# Nanobody substitutions against an Armatimonadota nucleotidyltransferase family protein

A lone tyrosine on a loop stands out at this site on the target, a nucleotidyltransferase family protein from an Armatimonadota bacterium. The site also includes other, mostly polar loop residues and helices that mix charged and hydrophobic side chains.

Target sequence: MNIVTVLRTLEDLVAEGLLESYAIGGAVAATYYLEPISTQDVDVFIRLPADQRKVVLDPTPILAFLSERGFDTEGEYVMIEGWPVQFLAPPGQLGDEAVEQAETVEADGFPVRIVRAEHLAAIALATGRAKDKARLLMLLEYPQFDRSEFQAIIERHGLRDAWHRFVKEFELEP

Starting nanobody (VHH): QVQLQESGGGLVQAGGSLRLSCAASGSIYGIDSMGWYRQAPGKQREFVAISTSTRELYAGSVKGRFTISRDNAKNTVYLQMNSLEPEDTAVYYCNVDDSRGEYWGQGTQVTVSA

A model of the two together, with the target as the first chain:
């Protein structure tokens, strides 16, 4: 399966004015920084244009656009060339920052916005499921991981207690 | 949905060994990870070990004594526990994370006597 159609579709949504911005998060974003693993859902954190923002995320215009292009839905997922794609509100102010400060990287010759490793780590810390803890540990070993930036992010978003518990749980160096 | 069946717990003397297993069945949508947590009386549940598609990770307190492994054909995770100490006494819980959800077993008791 080639993910380029998903990436092109995301850029089309921006070009059509249906998104102000987006960033790929979750497992797909993690595989950009870490060794490839079996990929599953594509989680896309989105920011709608200011005149379309509501208290609750309403993806209806996006879904209508994608339906006109022939992409079907399965529950909360839009199926794009076999990729289950989910459009999500960023998780809190931490998620909003992750989308705003996302990196533009090249995947198979195509530009894409992706959540930075340091924000993925902070989001994983905040979420705290077993696989999120595993992801956080692997991200801490990523050679280009900016530990100072990560510490600033967790301080800014009130995650010091969660970080101290994590460090103790895994017996990491402070 | 997904059902988890743990087995292999029991009573063992310090220095002994046990092997836990956990089989996942039901509507499984591609397993991201399988792992083990434990909860001792009066303490919070703590991480023990996890197996992802690329790595096995361990809590520092069990490194070198415990080994996690998987049989992907059977959707089963194992925990080989060697050199058991009384502080390993706990209820051990299986944890499975697939593409659609996170699942927990009912737990199996491990008791290590001095």
């Amino acid at each position: 399966m080639n993910i380029v159609t998903v990436l092109r579709t995301l850029e089309d949504l921006v070009a059509e004015g249906l998104l102000e911005s987006y960033a790929i998060g979750g497992a797909v974003a993690a595989t950009y920084y870490l060794e490839p693993i079996s990929t599953q859902d594509v989680d896309v954190f989105i920011r709608l244009p200011a005149d379309q923002r509501k208290v609750v995320l309403d993806p209806t215009p996006i879904l209508a656009f994608l339906s006109e292009r022939g992409f079907d839905t399965e529950g909360e997922y839009v199926m794009i060339e076999g990729w289950p794609v989910q459009f999500l509100a960023p998780p809190g102010q931490l998620g909003d920052e992750a989308v705003e400060q996302a990196e533009t990287v090249e995947a198979d010759g195509f530009p894409v916005r992706i959540v930075r490793a340091e924000h993925l780590a902070a989001i994983a810390l905040a979420t705290g499921r077993a696989k999120d803890k595993a992801r956080l540990l692997m991200l801490l070993e990523y050679p280009q991981f900016d530990r100072s930036e990560f510490q600033a992010i967790i301080e800014r978003h009130g995650l010091r207690d969660a970080w101290h518990r994590f460090v103790k749980e895994f017996e990491l160096e402070p | 949905q997904v059902q988890l069946q743990e087995s292999g717990g029991g009573l063992v003397q310090a220095g002994g060994s046990l092997r836990l297993s956990c089989a996942a069945s039901g509507s499984i949508y591609g397993i991201d990870s399988m792992g083990w947590y434990r909860q001792a009386p009066g303490k919070q549940r703590e991480f023990v070990a996890i197996s992802t598609s690329t790595r096995e990770l361990y809590a520092g307190s069990v490194k070198g004594r415990f080994t996690i492994s998987r049989d992907n054909a059977k959707n089963t995770v194992y925990l080989q526990m060697n050199s058991l100490e009384p502080e390993d006494t706990a209820v051990y819980y299986c944890n499975v994370d697939d593409s659609r959800g996170e699942y927990w077993g009912q737990g199996t008791q491990v008791t290590v006597s001095a």

Every structure and effect described here is computed, and none has experimental confirmation. Numbering runs sequentially along each chain, without an antibody numbering scheme. Each candidate adds one substitution to the reference, the best design so far, and is compared with it.

## CDR3: positions 97 and 99

Carrying D97Q, the binder is predicted to bind worse than the reference, here the starting design, so D97 stays. Glutamine lengthens the side chain and removes its negative charge. That charge may matter, but neither design is placed reliably enough on the target to identify a lost interaction.

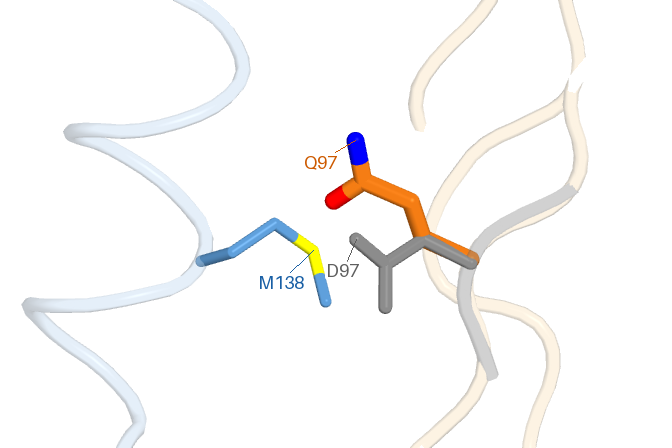
D97Q near target M138, with the old binder laid onto the new pose, the old side chain gray, the new one orange and the target residue blue. Here and below, any dashes link polar atoms that lie close in one sampled model; some don't hold up in repeat predictions, and the text doesn't count them.

Benchmarked against the reference, the S99Y candidate ranks about equally for predicted binding and is not kept. A small hydroxyl side chain gives way to a large aromatic one. With both poses uncertain, the tie says little about how much room the position has.

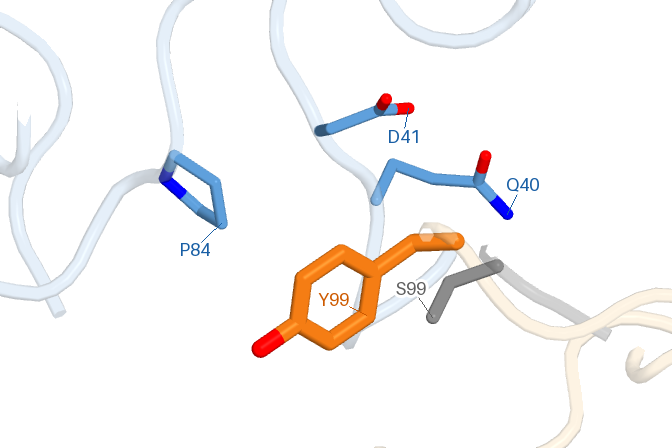
S99Y with target Q40, D41 and P84.

## CDR2: positions 57 and 53

With L57G built in, the binder is expected to be a looser partner, and leucine stays. Glycine removes a hydrophobic side chain and frees the backbone. Either change could be responsible, as neither model yields dependable contacts.

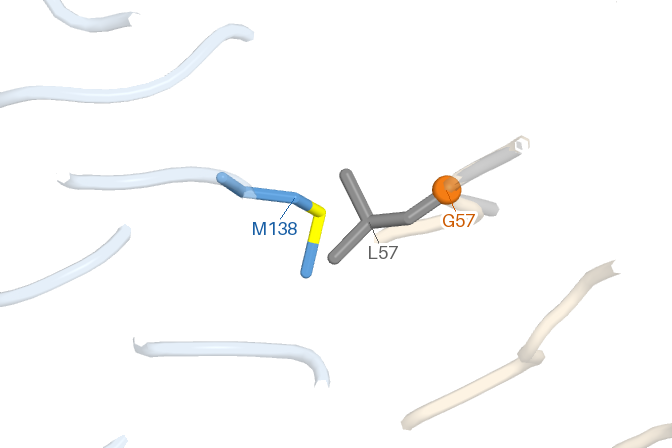
L57G near target M138, with the old binder laid onto the new pose.

L57M is probably indistinguishable from the reference in modelled binding and is set aside. The binder's placement remains unsettled. Methionine is nonpolar and close to leucine in size, so the contrast with glycine suggests that hydrophobic bulk is useful here.

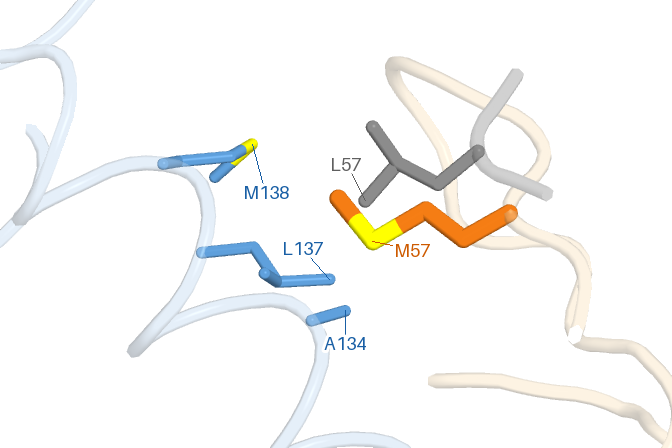
L57M with target A134, L137 and M138.

For the S53R candidate, predicted affinity stays about level with the reference, which keeps its serine. Arginine adds reach and a positive charge without evident benefit, and the poses are too doubtful to assign it a partner.

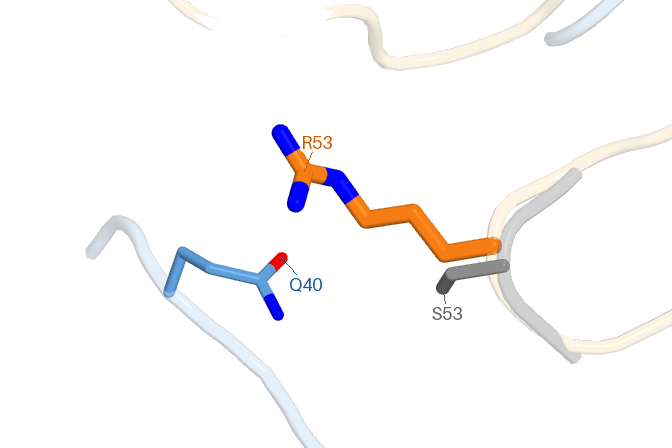
S53R near target Q40, with the old binder superposed on the new pose.

## CDR1 and CDR2: positions 32, 55, 57 and 53

For the D32N candidate, computed affinity declines, so CDR1 keeps D32. Asparagine has nearly the shape of aspartate but is neutral. This points to a role for the negative charge, an inference from chemistry alone because neither complex is modelled with confidence.

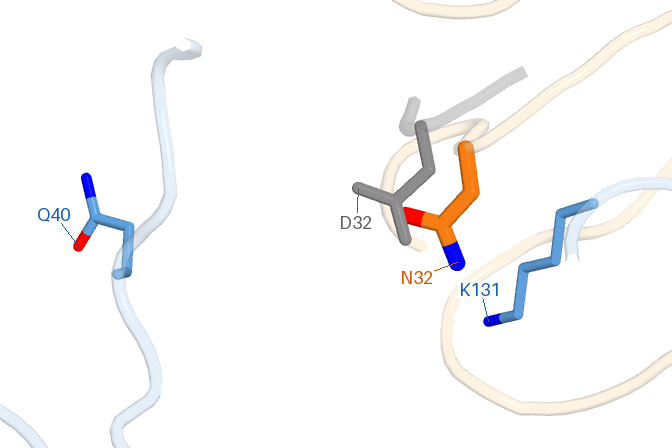
D32N with target Q40 and K131.

Carrying R55H in CDR2, the binder is predicted to bind much like the reference, and R55 remains. A long cationic side chain becomes a shorter, mostly neutral ring. There are no trustworthy contacts to explain why this is tolerated.

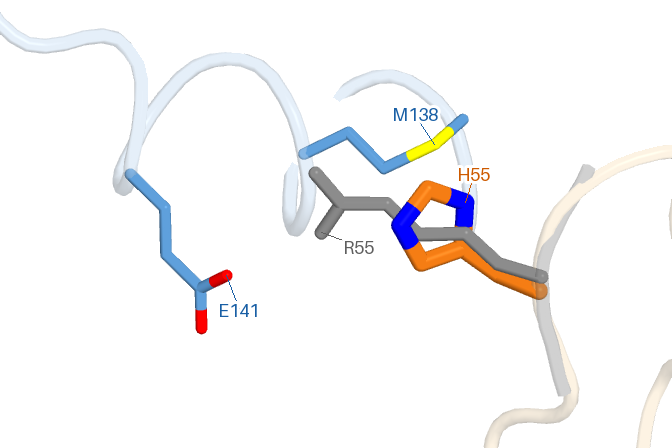
R55H with target M138 and E141.

Set against the reference, the L57Q candidate ranks lower for predicted binding and is dropped. Glutamine resembles methionine in length but ends in a polar amide. Although the pose is still unresolved, the glycine, methionine and glutamine results together suggest that this CDR2 position needs nonpolar character as well as size.

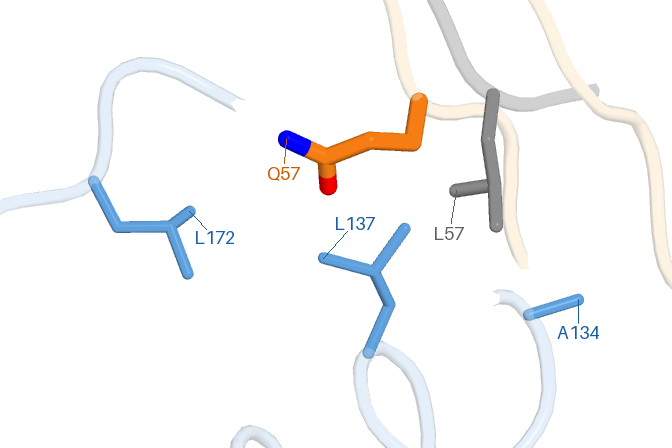
L57Q with target A134, L137 and L172.

If S53W is introduced into CDR2, the target is expected to find the binder an essentially unchanged partner, so the reference stands. Like arginine, tryptophan adds bulk to no apparent advantage. Where its ring would sit is uncertain.

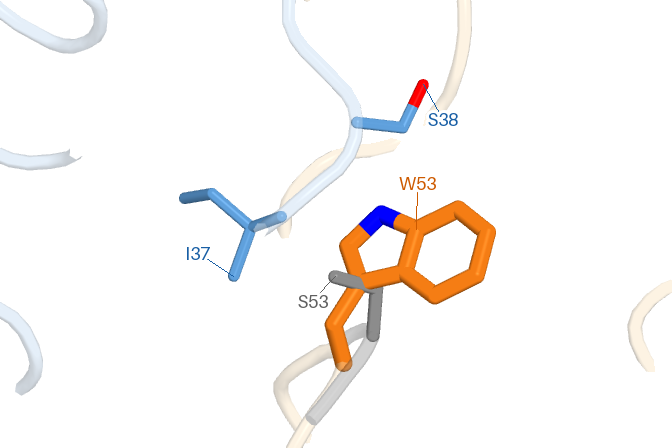
S53W with target I37 and S38.

## CDR1 and CDR2 at the target loop around S38

G30H is flagged by the prediction as far tighter than the reference, and this candidate becomes the new reference. With glycine at this CDR1 position, the binder has no well-defined placement. With histidine, the residue hydrogen-bonds to target S38 and rests against it.

An imidazole ring offers both polar atoms and a flat surface, which suits a small hydroxyl-bearing loop residue. The new contact plausibly anchors the binder, and replacing glycine may also stiffen CDR1.

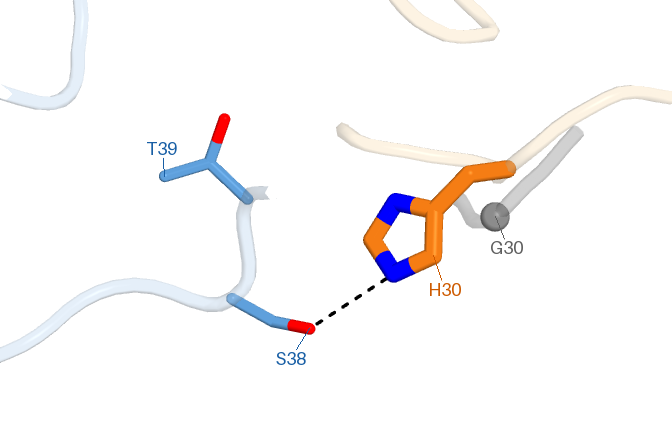
G30H with target S38 and T39.

For the S53E candidate, predicted affinity rises relative to the reference, and the substitution is carried forward with G30H. Binder S53 only grazes target I37 and S38. Glutamate lies against both and hydrogen-bonds to S38, including its backbone. The gain comes even though binder H30 loses its hydrogen bond to target S38 and binder F47 loses its packing against target A130.

Glutamate seems to have the reach and hydrogen-bond acceptors this loop can use. Arginine and tryptophan bring no gain here, but they are tested without H30, so the comparison is imperfect.

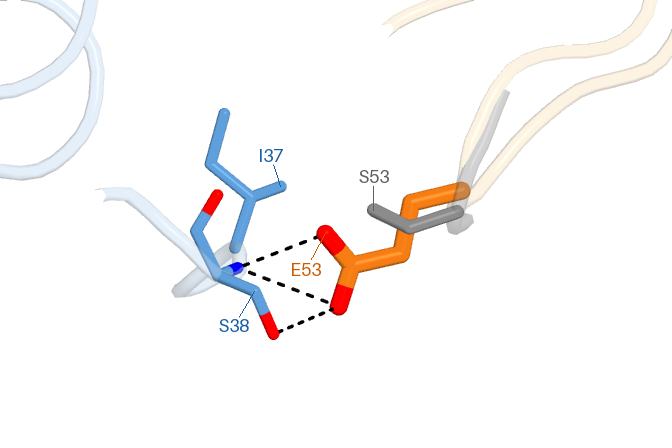
S53E with target I37 and S38.

## CDR3 and CDR1 around target D41

For the S99G candidate, computed affinity holds roughly steady, and the reference is unchanged. Serine and glycine at this CDR3 position both make only glancing contact with target D41 and K131. The serine hydroxyl therefore appears to contribute little.

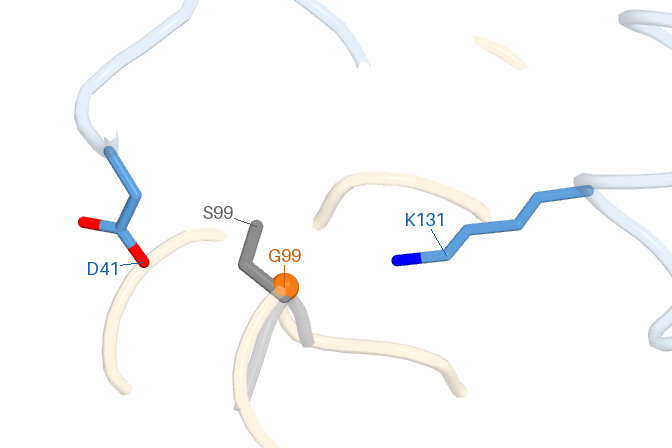
S99G with target D41 and K131.

Carrying S99Y, now alongside H30 and E53, the binder is predicted to bind far worse than the reference, so S99 stays. Where serine skims target D41 and K131, tyrosine brushes target A27, S38, T39 and D41 without settling against any. Meanwhile, binder Y29 stops packing against target D41, and binder R100 loses both its salt bridge to target D41 and its hydrogen bond to target Y77.

The ring probably crowds its neighbours out of place. The same substitution is neutral in the starting design, perhaps because that design has no settled interface to disturb.

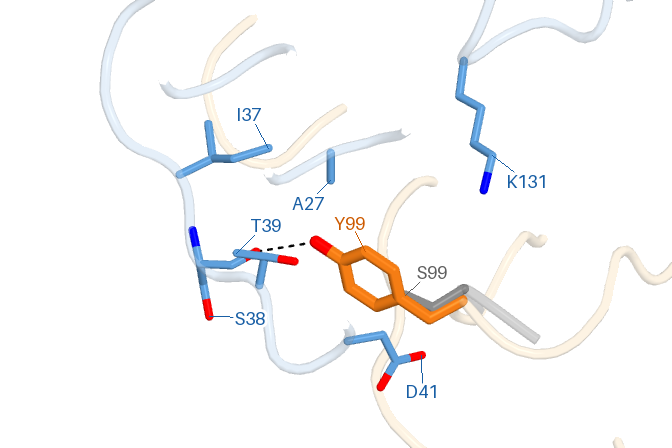
S99Y with target A27, I37, S38, T39, D41 and K131.

Compared with the reference, the Y29W candidate ranks lower for modelled binding and is discarded. Y29 in CDR1 lies against target Q40 and D41 and hydrogen-bonds to both, whereas tryptophan keeps no consistent contact with the target. These polar residues likely favor tyrosine's hydroxyl and narrower ring.

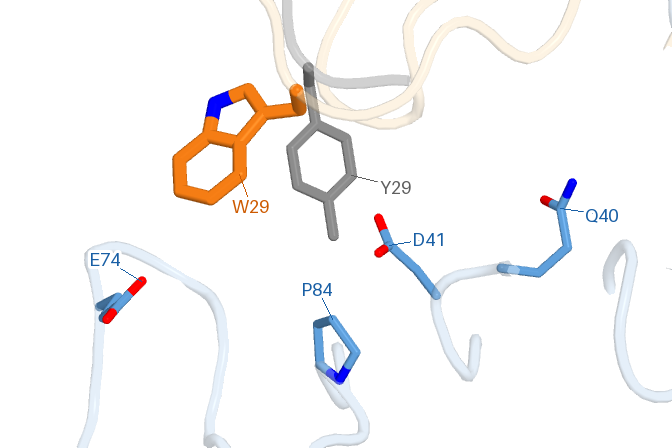
Y29W with target Q40, D41, E74 and P84.

## CDR2 at the target helix around A134

With L57F engineered in, the binder is expected to be a tighter partner, and it becomes the reference. Leucine sits against target A134 and L137, while phenylalanine keeps both and also reaches M138. Elsewhere, binder I50 gains packing against target A134, and binder F47 loses its packing against target E169.

These alanine, leucine and methionine side chains form a hydrophobic helix face that a broad ring plausibly covers better. That reading fits the earlier candidates, in which methionine matches leucine while glycine and polar glutamine fall short.

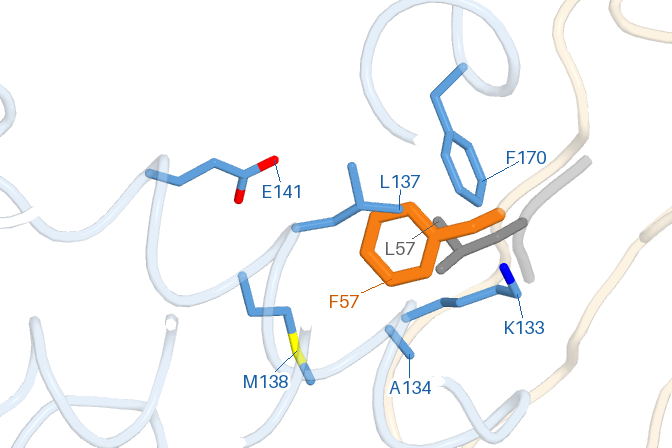
L57F with target K133, A134, L137, M138, E141 and F170.

## The whole interface

The best design overall combines G30H, S53E and L57F. It is predicted to bind far better than the starting design, and its interface is modelled with confidence.

Final sequence: QVQLQESGGGLVQAGGSLRLSCAASGSIYHIDSMGWYRQAPGKQREFVAISTETREFYAGSVKGRFTISRDNAKNTVYLQMNSLEPEDTAVYYCNVDDSRGEYWGQGTQVTVSA

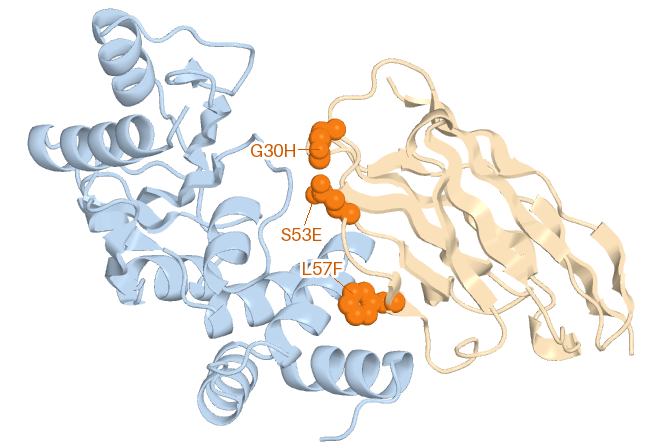
The final complex, with the target pale blue, the binder pale orange and the side chains from G30H, S53E and L57F as orange spheres.

At the target loop around S38, the predictions favor side chains that both pack and hydrogen-bond. Binder H30 gives the largest gain and, in the final model, bonds to the backbone of target S38, while binder E53 engages target I37 and S38. Target D41 takes a hydrogen bond from binder Y29 and a salt bridge from binder R100, which also contacts the site's tyrosine, Y77.

On the helical surface, the predictions favor hydrophobic bulk from binder F57 and I50, bordered by complementary charges. Binder D32 pairs with target K131, and binder D97 with target R129 and K131, which may explain why neutral amides fare worse at both positions. Binder R55 pairs with target E141, although histidine is tolerated there in the starting design. The binder's framework adds contacts that no substitution tests: Y37 with target A130, F47 with target K133 and F170, and G60 with the backbone of target E169.

The predictions disfavor neutralizing binder D32 or D97, putting glycine or glutamine at 57, and replacing Y29 with tryptophan. Once the interface around target D41 is formed, they favor keeping binder position 99 small, with serine or glycine.